Engineer: The target is a Ser/Thr phosphatase family protein from Leptotrichia wadei.

Target sequence: MEDDGKMGLNIRKIKEDDYQKIFVLTDIHGRFDLFEKLIEKIDLKKEDLLLILGDSCDRGKFSFELYNWYEEMIQKGYNIIHLMGNHENMLFESINDENSRLNWLYNGGNVTVKSFLNIKQKKKTIDEYWKNNKFYEEKWLFNFIEKMPHIVESENHLFVHAGIDFSKNLEDQEIKYLLWTRDDWYKKIIQEKSYIMVIPHKKILALKIIV

Starting binder sequence: MSEEEKDRKLEEKVEEAKEEVAEAHRQGKNATVLVMQDEDGDLMTLPQRSPLTEEQLERIRRSDLDRVRIIRLDGDGKVVVEEDPDPDDPESLN

Predicted starting complex, target first:
Amino acid sequence: MEDDGKMGLNIRKIKEDDYQKIFVLTDIHGRFDLFEKLIEKIDLKKEDLLLILGDSCDRGKFSFELYNWYEEMIQKGYNIIHLMGNHENMLFESINDENSRLNWLYNGGNVTVKSFLNIKQKKKTIDEYWKNNKFYEEKWLFNFIEKMPHIVESENHLFVHAGIDFSKNLEDQEIKYLLWTRDDWYKKIIQEKSYIMVIPHKKILALKIIV
Amino acid sequence: MSEEEKDRKLEEKVEEAKEEVAEAHRQGKNATVLVMQDEDGDLMTLPQRSPLTEEQLERIRRSDLDRVRIIRLDGDGKVVVEEDPDPDDPESLN
């Protein structure tokens, strides 16, 4: 089996009518504490879809808890789709490349690693955990990330983390552009289709509901 | 963790990294080791085969990591420890 660690473009199609409600969140960044309060209020049902537009890890202290929650709820039969964000991509790329590891760490990856160590209840320091590649033994995490779509397409919306290059067909999109673009005209189109932040109290996660 | 304890732990880890670089040199290998300490005092080390670029160094200085030490060989084959010097901020006093 040949696997050079590169991902192909992953486009997932959905039908909005398959779901009673579609809840759209993004950029949780390890804030399971805030996520938990929000998810309690929306009372997610198995007939709904929870759509995460990427960036669940890094910076916030509870990245382990957040990814673990996704896995547990999926196992219970809930419909959760998590798109690739630039931070998940940095985490995945850090598997095999020293520069990618450095790049991830100074973007908050150290806090993600800490969140995994804190649950393991071992006498190891974070450095021992990190140097011995124990973090990279979390196969369930890397399998979850590898399966993340870069684009979710419905009959009415395109969902992406950062933006779409409208000069190209959907099948010809470059993953780096989808995850990292800062082009404003593309951002306007994406916000009209897919995700709007709700910001009471300055720190609340964005939620969009599609009925 | 007190600043005194953070300093002691950082010094201990730097000494470990120095021996790691010295051992690599004895084996005919190049080695650079970064030792990074966050604001909680937690330490992580990261080996690098190549020297860091100025862009990488600037990103490290602006990260949430409190302190960085770079352990490498100099041109004479001696182990040196570099810390991020406090260069003049372009927007500070000239």
């Amino acid at each position: 089996m040949e696997d050079d660690g590169k991902m192909g473009l992953n486009i997932r199609k959905i039908k909005e009518d398959d779901y009673q409600k579609i809840f759209v969140l993004t950029d949780i960044h390890g804030r399971f504490d805030l996520f938990e309060k929000l998810i309690e209020k929306i009372d997610l049902k198995k007939e709904d879809l929870l759509l995460i537009l990427g960036d669940s890890c890094d910076r916030g202290k509870f990245s382990f808890e957040l990814y673990n929650w996704y896995e547990e709820m999926i196992q219970k039969g809930y419909n959760i789709i998590h798109l690739m964000g630039n931070h998940e991509n940095m985490l995945f790329e850090s598997i095999n490349d020293e520069n990618s590891r450095l790049n991830w760490l100074y973007n908050g990856g150290n806090v993600t690693v800490k969140s995994f160590l804190n649950i393991k209840q071992k006498k190891k320091t974070i450095d021992e955990y990190w140097k011995n590649n124990k973090f990279y033994e979390e196969k369930w995490l890397f399998n979850f990330i590898e399966k993340m779509p870069h684009i979710v397409e419905s009959e009415n919306h395109l969902f992406v983390h950062a933006g779409i290059d409208f000069s190209k067909n959907l099948e010809d999109q470059e993953i780096k552009y989808l995850l990292w673009t800062r082009d404003d005209w593309y951002k306007k189109i994406i916000q009209e289709k897919s995700y709007i932040m709700v910001i009471p109290h300055k720190k609340i996660l964005a939620l969009k509901i599609i009925v | 963790m007190s600043e005194e304890e953070k300093d002691r732990k950082l010094e201990e880890k730097v000494e470990e990294a120095k021996e790691e670089v010295a051992e690599a040199h004895r084996q005919g290998k190049n080695a650079t080791v970064l030792v990074m300490q966050d604001e909680d005092g937690d330490l992580m080390t990261l080996p690098q085969r190549s020297p860091l670029t100025e862009e990488q160094l600037e990103r490290i200085r602006r990260s949430d990591l409190d302190r960085v030490r770079i352990i490498r060989l100099d041109g004479d084959g001696k182990v040196v420890v570099e810390e991020d010097p406090d260069p003049d901020d372009p927007e500070s006093l000239n």

Analyst: All structures and binding effects here are computed predictions, not experimental measurements.

Engineer: The binder's loop residue Ser50 has no steady target contact, and Leu65, also in a loop, grazes the target's Asn110. Do S50T and L65F weaken the interaction?

Analyst: No, the predicted interaction tightens, and this variant becomes the baseline. Phe65 packs against the target's Leu105 and Asn110, while Thr50 stays unengaged. The target's Leu102 gains the binder's Leu34 as a partner but loses Ile60. The larger ring plausibly covers more of this helical surface, though neither substitution is tested alone.

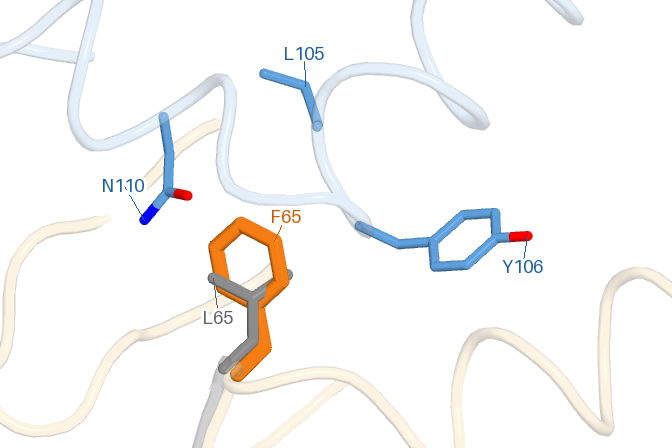
L65F near the target's Leu105, Tyr106 and Asn110, with the old side chain gray, the new one orange and target residues blue. In every panel, a dashed line is a polar contact in that particular model; the text counts only contacts that most of the models share.

Engineer: In the binder's second strand, Leu43 forms a backbone hydrogen bond with the target's Asp127, and Leu46 rests against Arg101 and Leu102. Can you help me understand how L43I with L46F affects recognition?

Analyst: Predicted recognition looks essentially the same, so the baseline stays. Phe46 additionally reaches the target's Glu98 and Trp130, but Ile43 loses the backbone bond. Gain and loss may cancel.

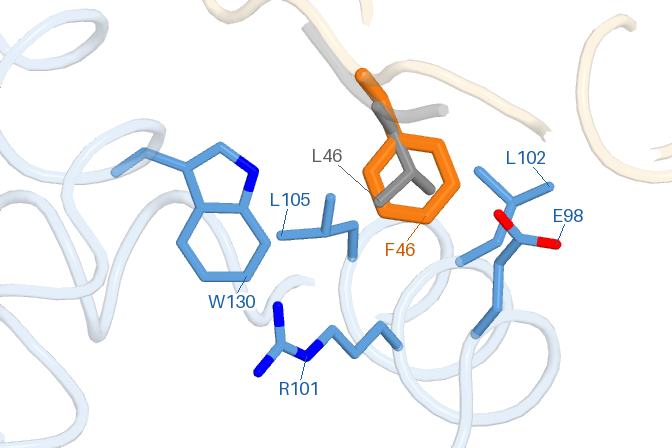
L46F with the target's Glu98, Arg101, Leu102, Leu105 and Trp130.

Engineer: Arg59, in the binder's second helix, hydrogen-bonds to the target's Asn103 and lies against Tyr106. Rate R59I as a modification.

Analyst: Most likely harmful to predicted binding. Ile59 touches both residues without the hydrogen bond, and the binder's Phe65 comes off the target's Leu105. A stiff, branched side chain may fit poorly here.

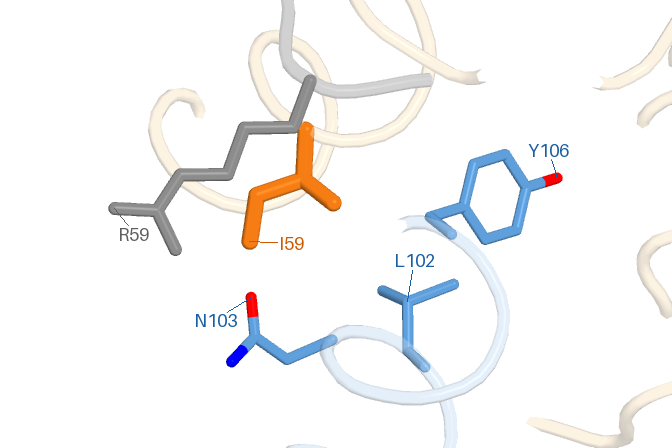
R59I beside the target's Leu102, Asn103 and Tyr106.

Engineer: Glu20, in the binder's first helix, pairs with the target's Lys131. Thr45, in the second strand, hydrogen-bonds to Asp127 and Trp130 through its backbone, and to Asp127 through its side chain. Does the E20G, T45K variant bind less well than the baseline?

Analyst: Yes, less well in the prediction. Gly20 gives up the salt bridge, Lys45 retains only the backbone bond to Asp127, and the binder's Leu43 loses its backbone bond. Either substitution could be responsible.

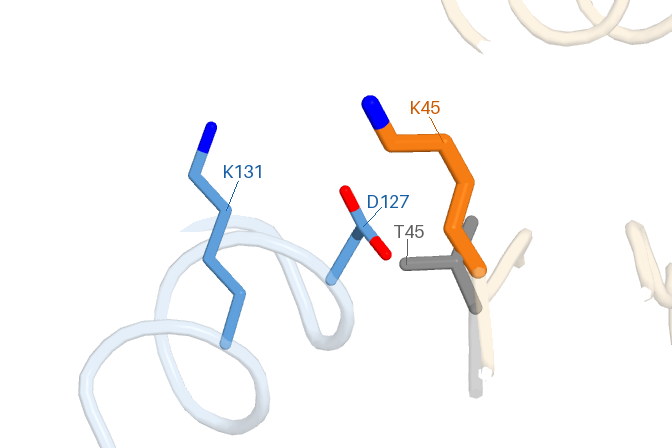
T45K near the target's Asp127 and Lys131.

Engineer: Lys13, in the binder's first helix, forms a salt bridge with the target's Asp127, whose backbone bonds to the binder's Leu43. Do K13Q and L43D weaken the interaction?

Analyst: Yes, the predicted weakening is large. Gln13 hydrogen-bonds to the target's Lys131 instead, Asp43 hardly makes contact, and the binder's Thr45 lets go of Asp127. Removing a positive charge while adding a negative one near that aspartate probably unsettles the site.

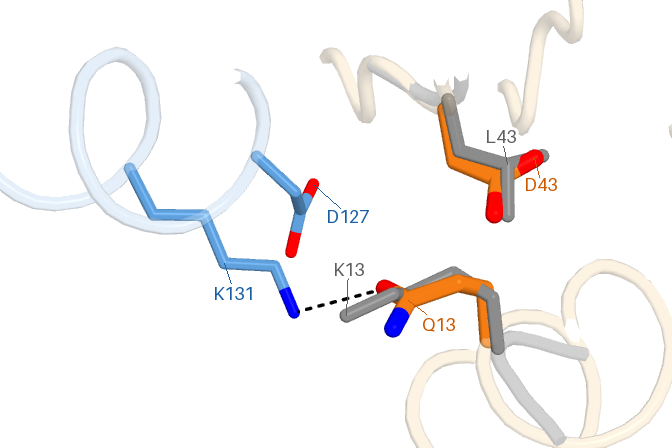
K13Q and L43D with the target's Asp127 and Lys131.

Engineer: The binder's Lys13 pairs with the target's Asp127, while Asp42, in the second strand, pairs with Lys114 and touches Ile126. What do K13Y and D42N do to recognition?

Analyst: Predicted recognition suffers. Tyr13 still touches Asp127 and Asn42 still touches Ile126, but their salt bridges vanish, as does the one from the binder's Glu20. Neutral contact seems a poor replacement for charge pairing.

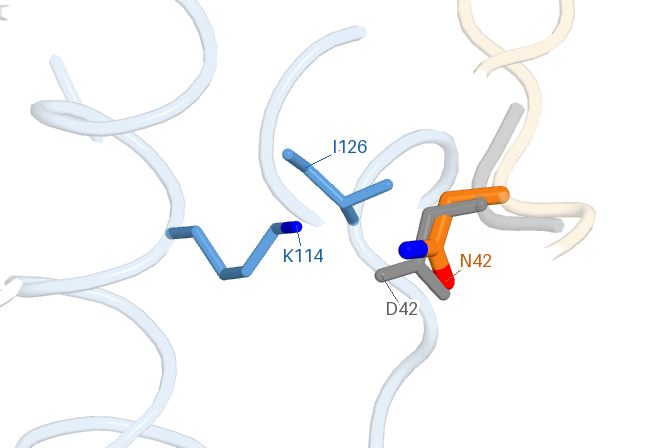
D42N beside the target's Lys114 and Ile126.

Engineer: The binder's loop residue Asp40 also pairs with the target's Lys114, and Arg59 contacts Asn103 and Tyr106. How do you rate D40N with R59Y?

Analyst: Most likely very harmful to predicted binding. Tyr59 preserves contact with both partners, including the hydrogen bond to Asn103. Asn40 only brushes Lys114, and the binder's Leu43 loses its backbone bond. I suspect the missing charge, but the tyrosine's bulk could contribute.

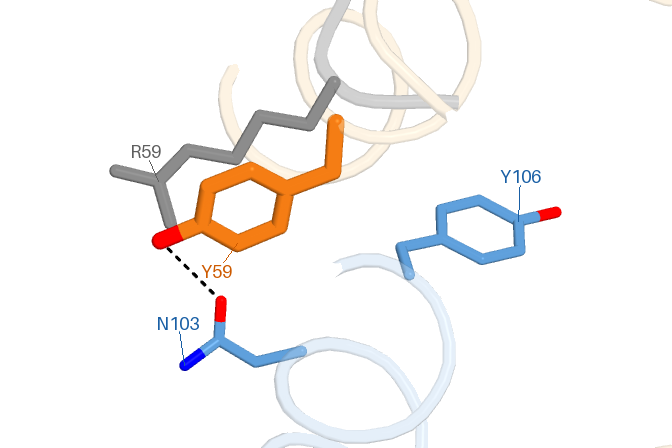
R59Y with the target's Asn103 and Tyr106.

Engineer: The binder's Glu20 pairs with the target's Lys131, and Gln48, in the second strand, lightly touches Glu98, Asn99 and Leu102. Does the E20D, Q48D variant bind less well?

Analyst: Yes, it is predicted to be far worse. The binder cannot be placed reliably, so its contacts are unknown. Asp48 might repel Glu98, or the shorter Asp20 might miss Lys131.

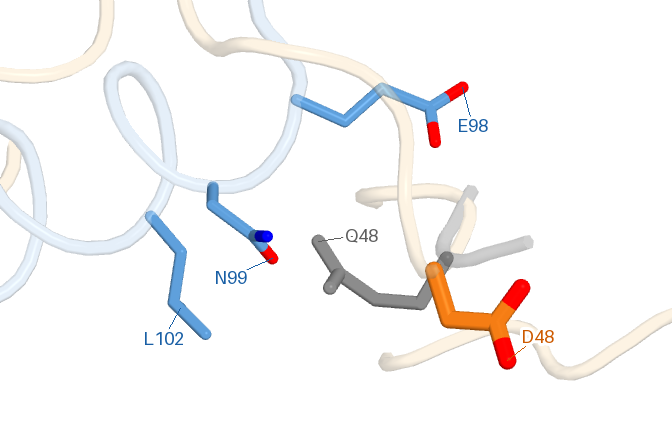
Q48D laid onto the baseline's pose, near the target's Glu98, Asn99 and Leu102.

Engineer: The binder's Lys13 pairs with the target's Asp127, and Leu34, in the first strand, sits against Leu102. Do K13T and L34F weaken the interaction?

Analyst: Yes, greatly, according to the prediction. Phe34 keeps the Leu102 contact, but Thr13 has no lasting partner. Every variant replacing Lys13 fares worse, suggesting its charge matters, although each carries another substitution.

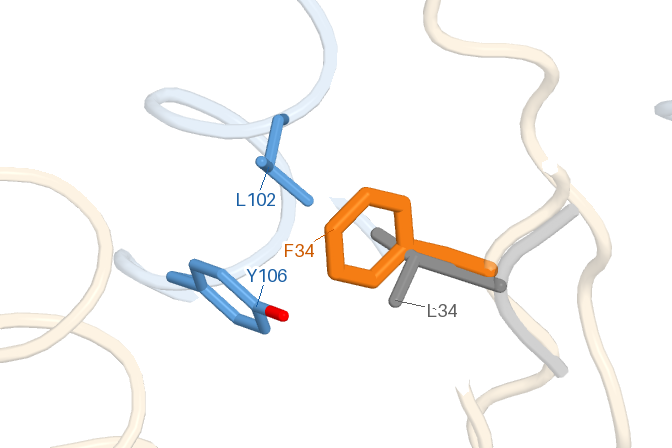
L34F near the target's Leu102 and Tyr106.

Engineer: In the binder's second strand, Pro47 skims the target's Glu98, and Gln48 skims Glu98, Asn99 and Leu102. Could you explain how P47A with Q48M affects recognition?

Analyst: Predicted recognition is about the same, and neither substitution is kept from this variant. Met48 packs against all those residues, while Ala47 remains marginal. The target's Glu98 gains packing from the binder's Leu46 and loses it from Arg49.

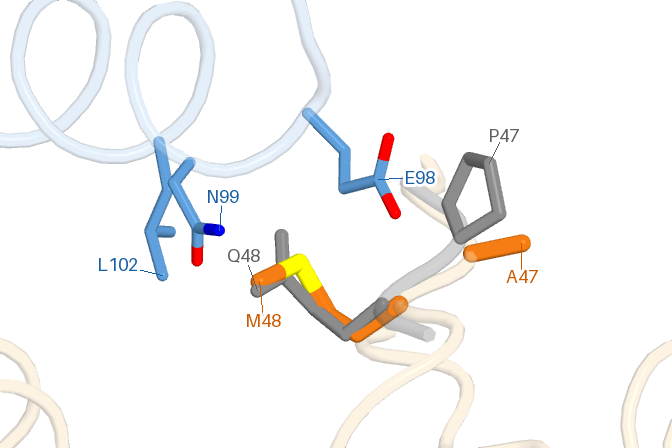
Q48M and P47A beside the target's Glu98, Asn99 and Leu102.

Engineer: The binder's Leu43 has that backbone bond with the target's Asp127. Rate L43H on its own.

Analyst: Harmful, most likely, to predicted binding. His43 scarcely touches the target, and the bond is gone. The Ile43 variant loses it too without an overall penalty, so the contacts don't fully explain this. A nonpolar side chain may support the strand better.

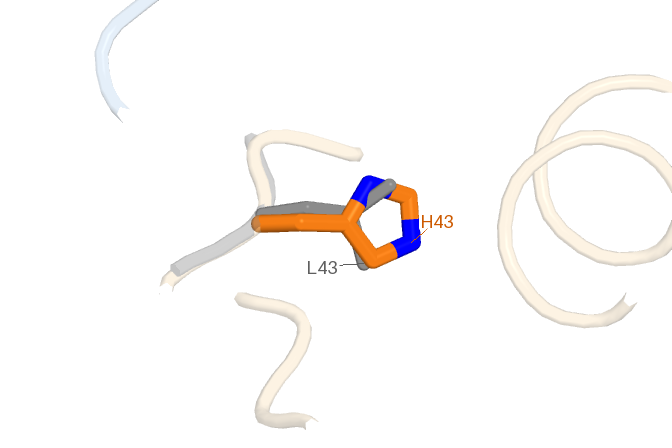
L43H, with no target residue close enough to be drawn.

Engineer: Met36, in the binder's first strand, grazes the target's Leu102 and Leu105. The loop residue Arg49 holds Glu98 by packing, a salt bridge and a backbone hydrogen bond. Does the M36L, R49Y variant bind less well?

Analyst: No, it is predicted to bind about as well, leaving the baseline unchanged. Leu36 meets the target's Tyr106, and Tyr49 keeps only the backbone bond. The binder's Thr50 now hydrogen-bonds to Glu98, perhaps compensating for the salt bridge.

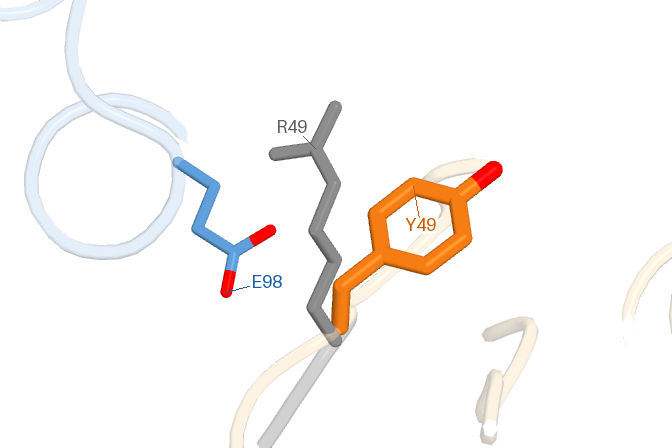
R49Y beside the target's Glu98.

Engineer: Asp38, in the binder's first strand, pairs with the target's Lys114, and Thr45 hydrogen-bonds to Asp127 and Trp130. Do D38G and T45R weaken the interaction?

Analyst: Yes, the predicted interaction is much weaker. Gly38 loses its partner. Arg45 keeps the backbone bonds and pairs with Asp127, but sits near the target's positive Lys131, which loses its bridge to the binder's Glu20. Both variants with a long, positive residue at 45 fare worse, though neither isolates it.

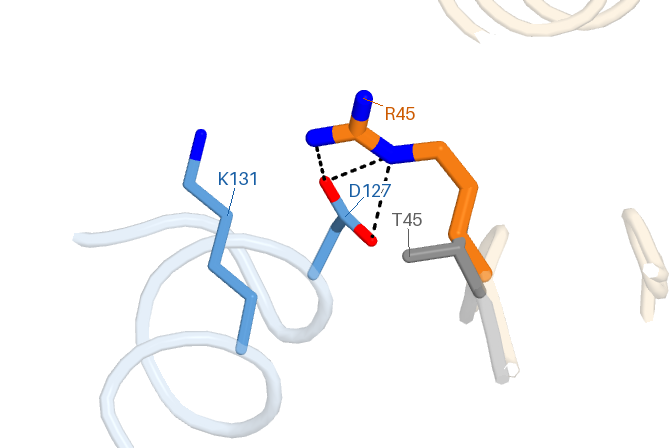
T45R with the target's Asp127 and Lys131.

Engineer: The binder's Gln48 only brushes the target's Glu98, Asn99 and Leu102. Help me understand the effect of Q48M alone on recognition.

Analyst: Predicted recognition improves, making this the baseline. Met48 packs against Glu98 and Asn99, and the binder's Ile60 regains the target's Leu102. Flexible, nonpolar methionine probably settles more closely onto this helix. P47A apparently offsets that benefit when the two are combined.

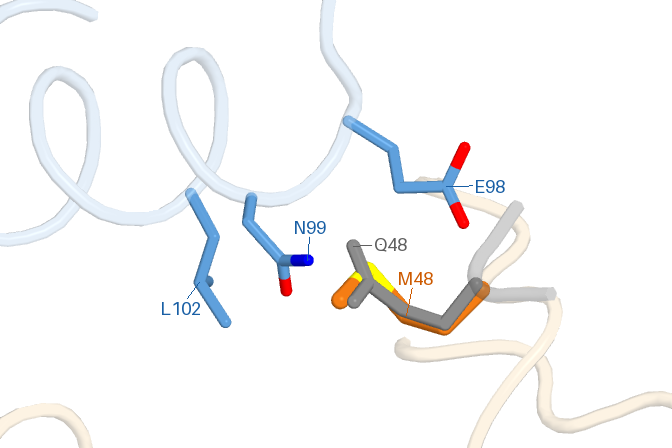
Q48M near the target's Glu98, Asn99 and Leu102.

Engineer: In the binder's second helix, Arg59 now hydrogen-bonds to and rests on the target's Tyr106, while Ile60 touches Leu102. Rate R59G with I60L.

Analyst: Most likely beneficial to predicted binding, so both carry forward. Gly59 hardly touches Tyr106, but Leu60 spans Leu102 and Tyr106. Leucine's shape may suit this patch, with glycine making room, though their contributions cannot be separated. Arginine's hydrogen bond appears dispensable here.

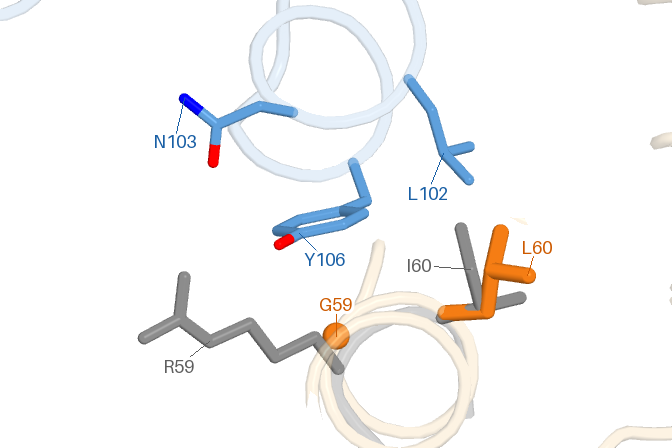
I60L and R59G with the target's Leu102, Asn103 and Tyr106.

Engineer: Which design is best overall?

Analyst: The one combining Q48M, S50T, R59G, I60L and L65F. It has a confidently modelled interface and is predicted to bind far better than the start.

Final binder sequence: MSEEEKDRKLEEKVEEAKEEVAEAHRQGKNATVLVMQDEDGDLMTLPMRTPLTEEQLEGLRRSDFDRVRIIRLDGDGKVVVEEDPDPDDPESLN

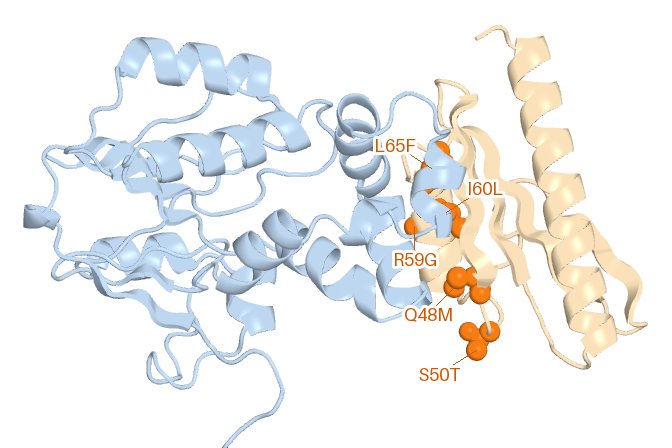
The whole final complex, with the target pale blue, the binder pale orange and side chains that differ from the start as orange spheres.

Engineer: What does this target want from a binder?

Analyst: The predictions favor nonpolar cover over the target's Leu102, Leu105, Tyr106 and their neighbours, supplied by the binder's Leu34, Met44, Leu46, Met48, Leu60 and Phe65. They also favor complementary charges: the binder's Lys13 for the target's Asp127, Glu20 for Lys131, and Asp38, Asp40 and Asp42 for Lys114. The binder's second strand seems best with a nonpolar residue at 43 and a small, polar threonine at 45, hydrogen-bonding to the target's Asp127 and Trp130.

The predictions argue against removing those charges, or placing histidine or aspartate at binder position 43, long positive residues at 45, aspartate at 48, or isoleucine at 59. Of those warnings, only histidine at 43 and isoleucine at 59 rest on single substitutions.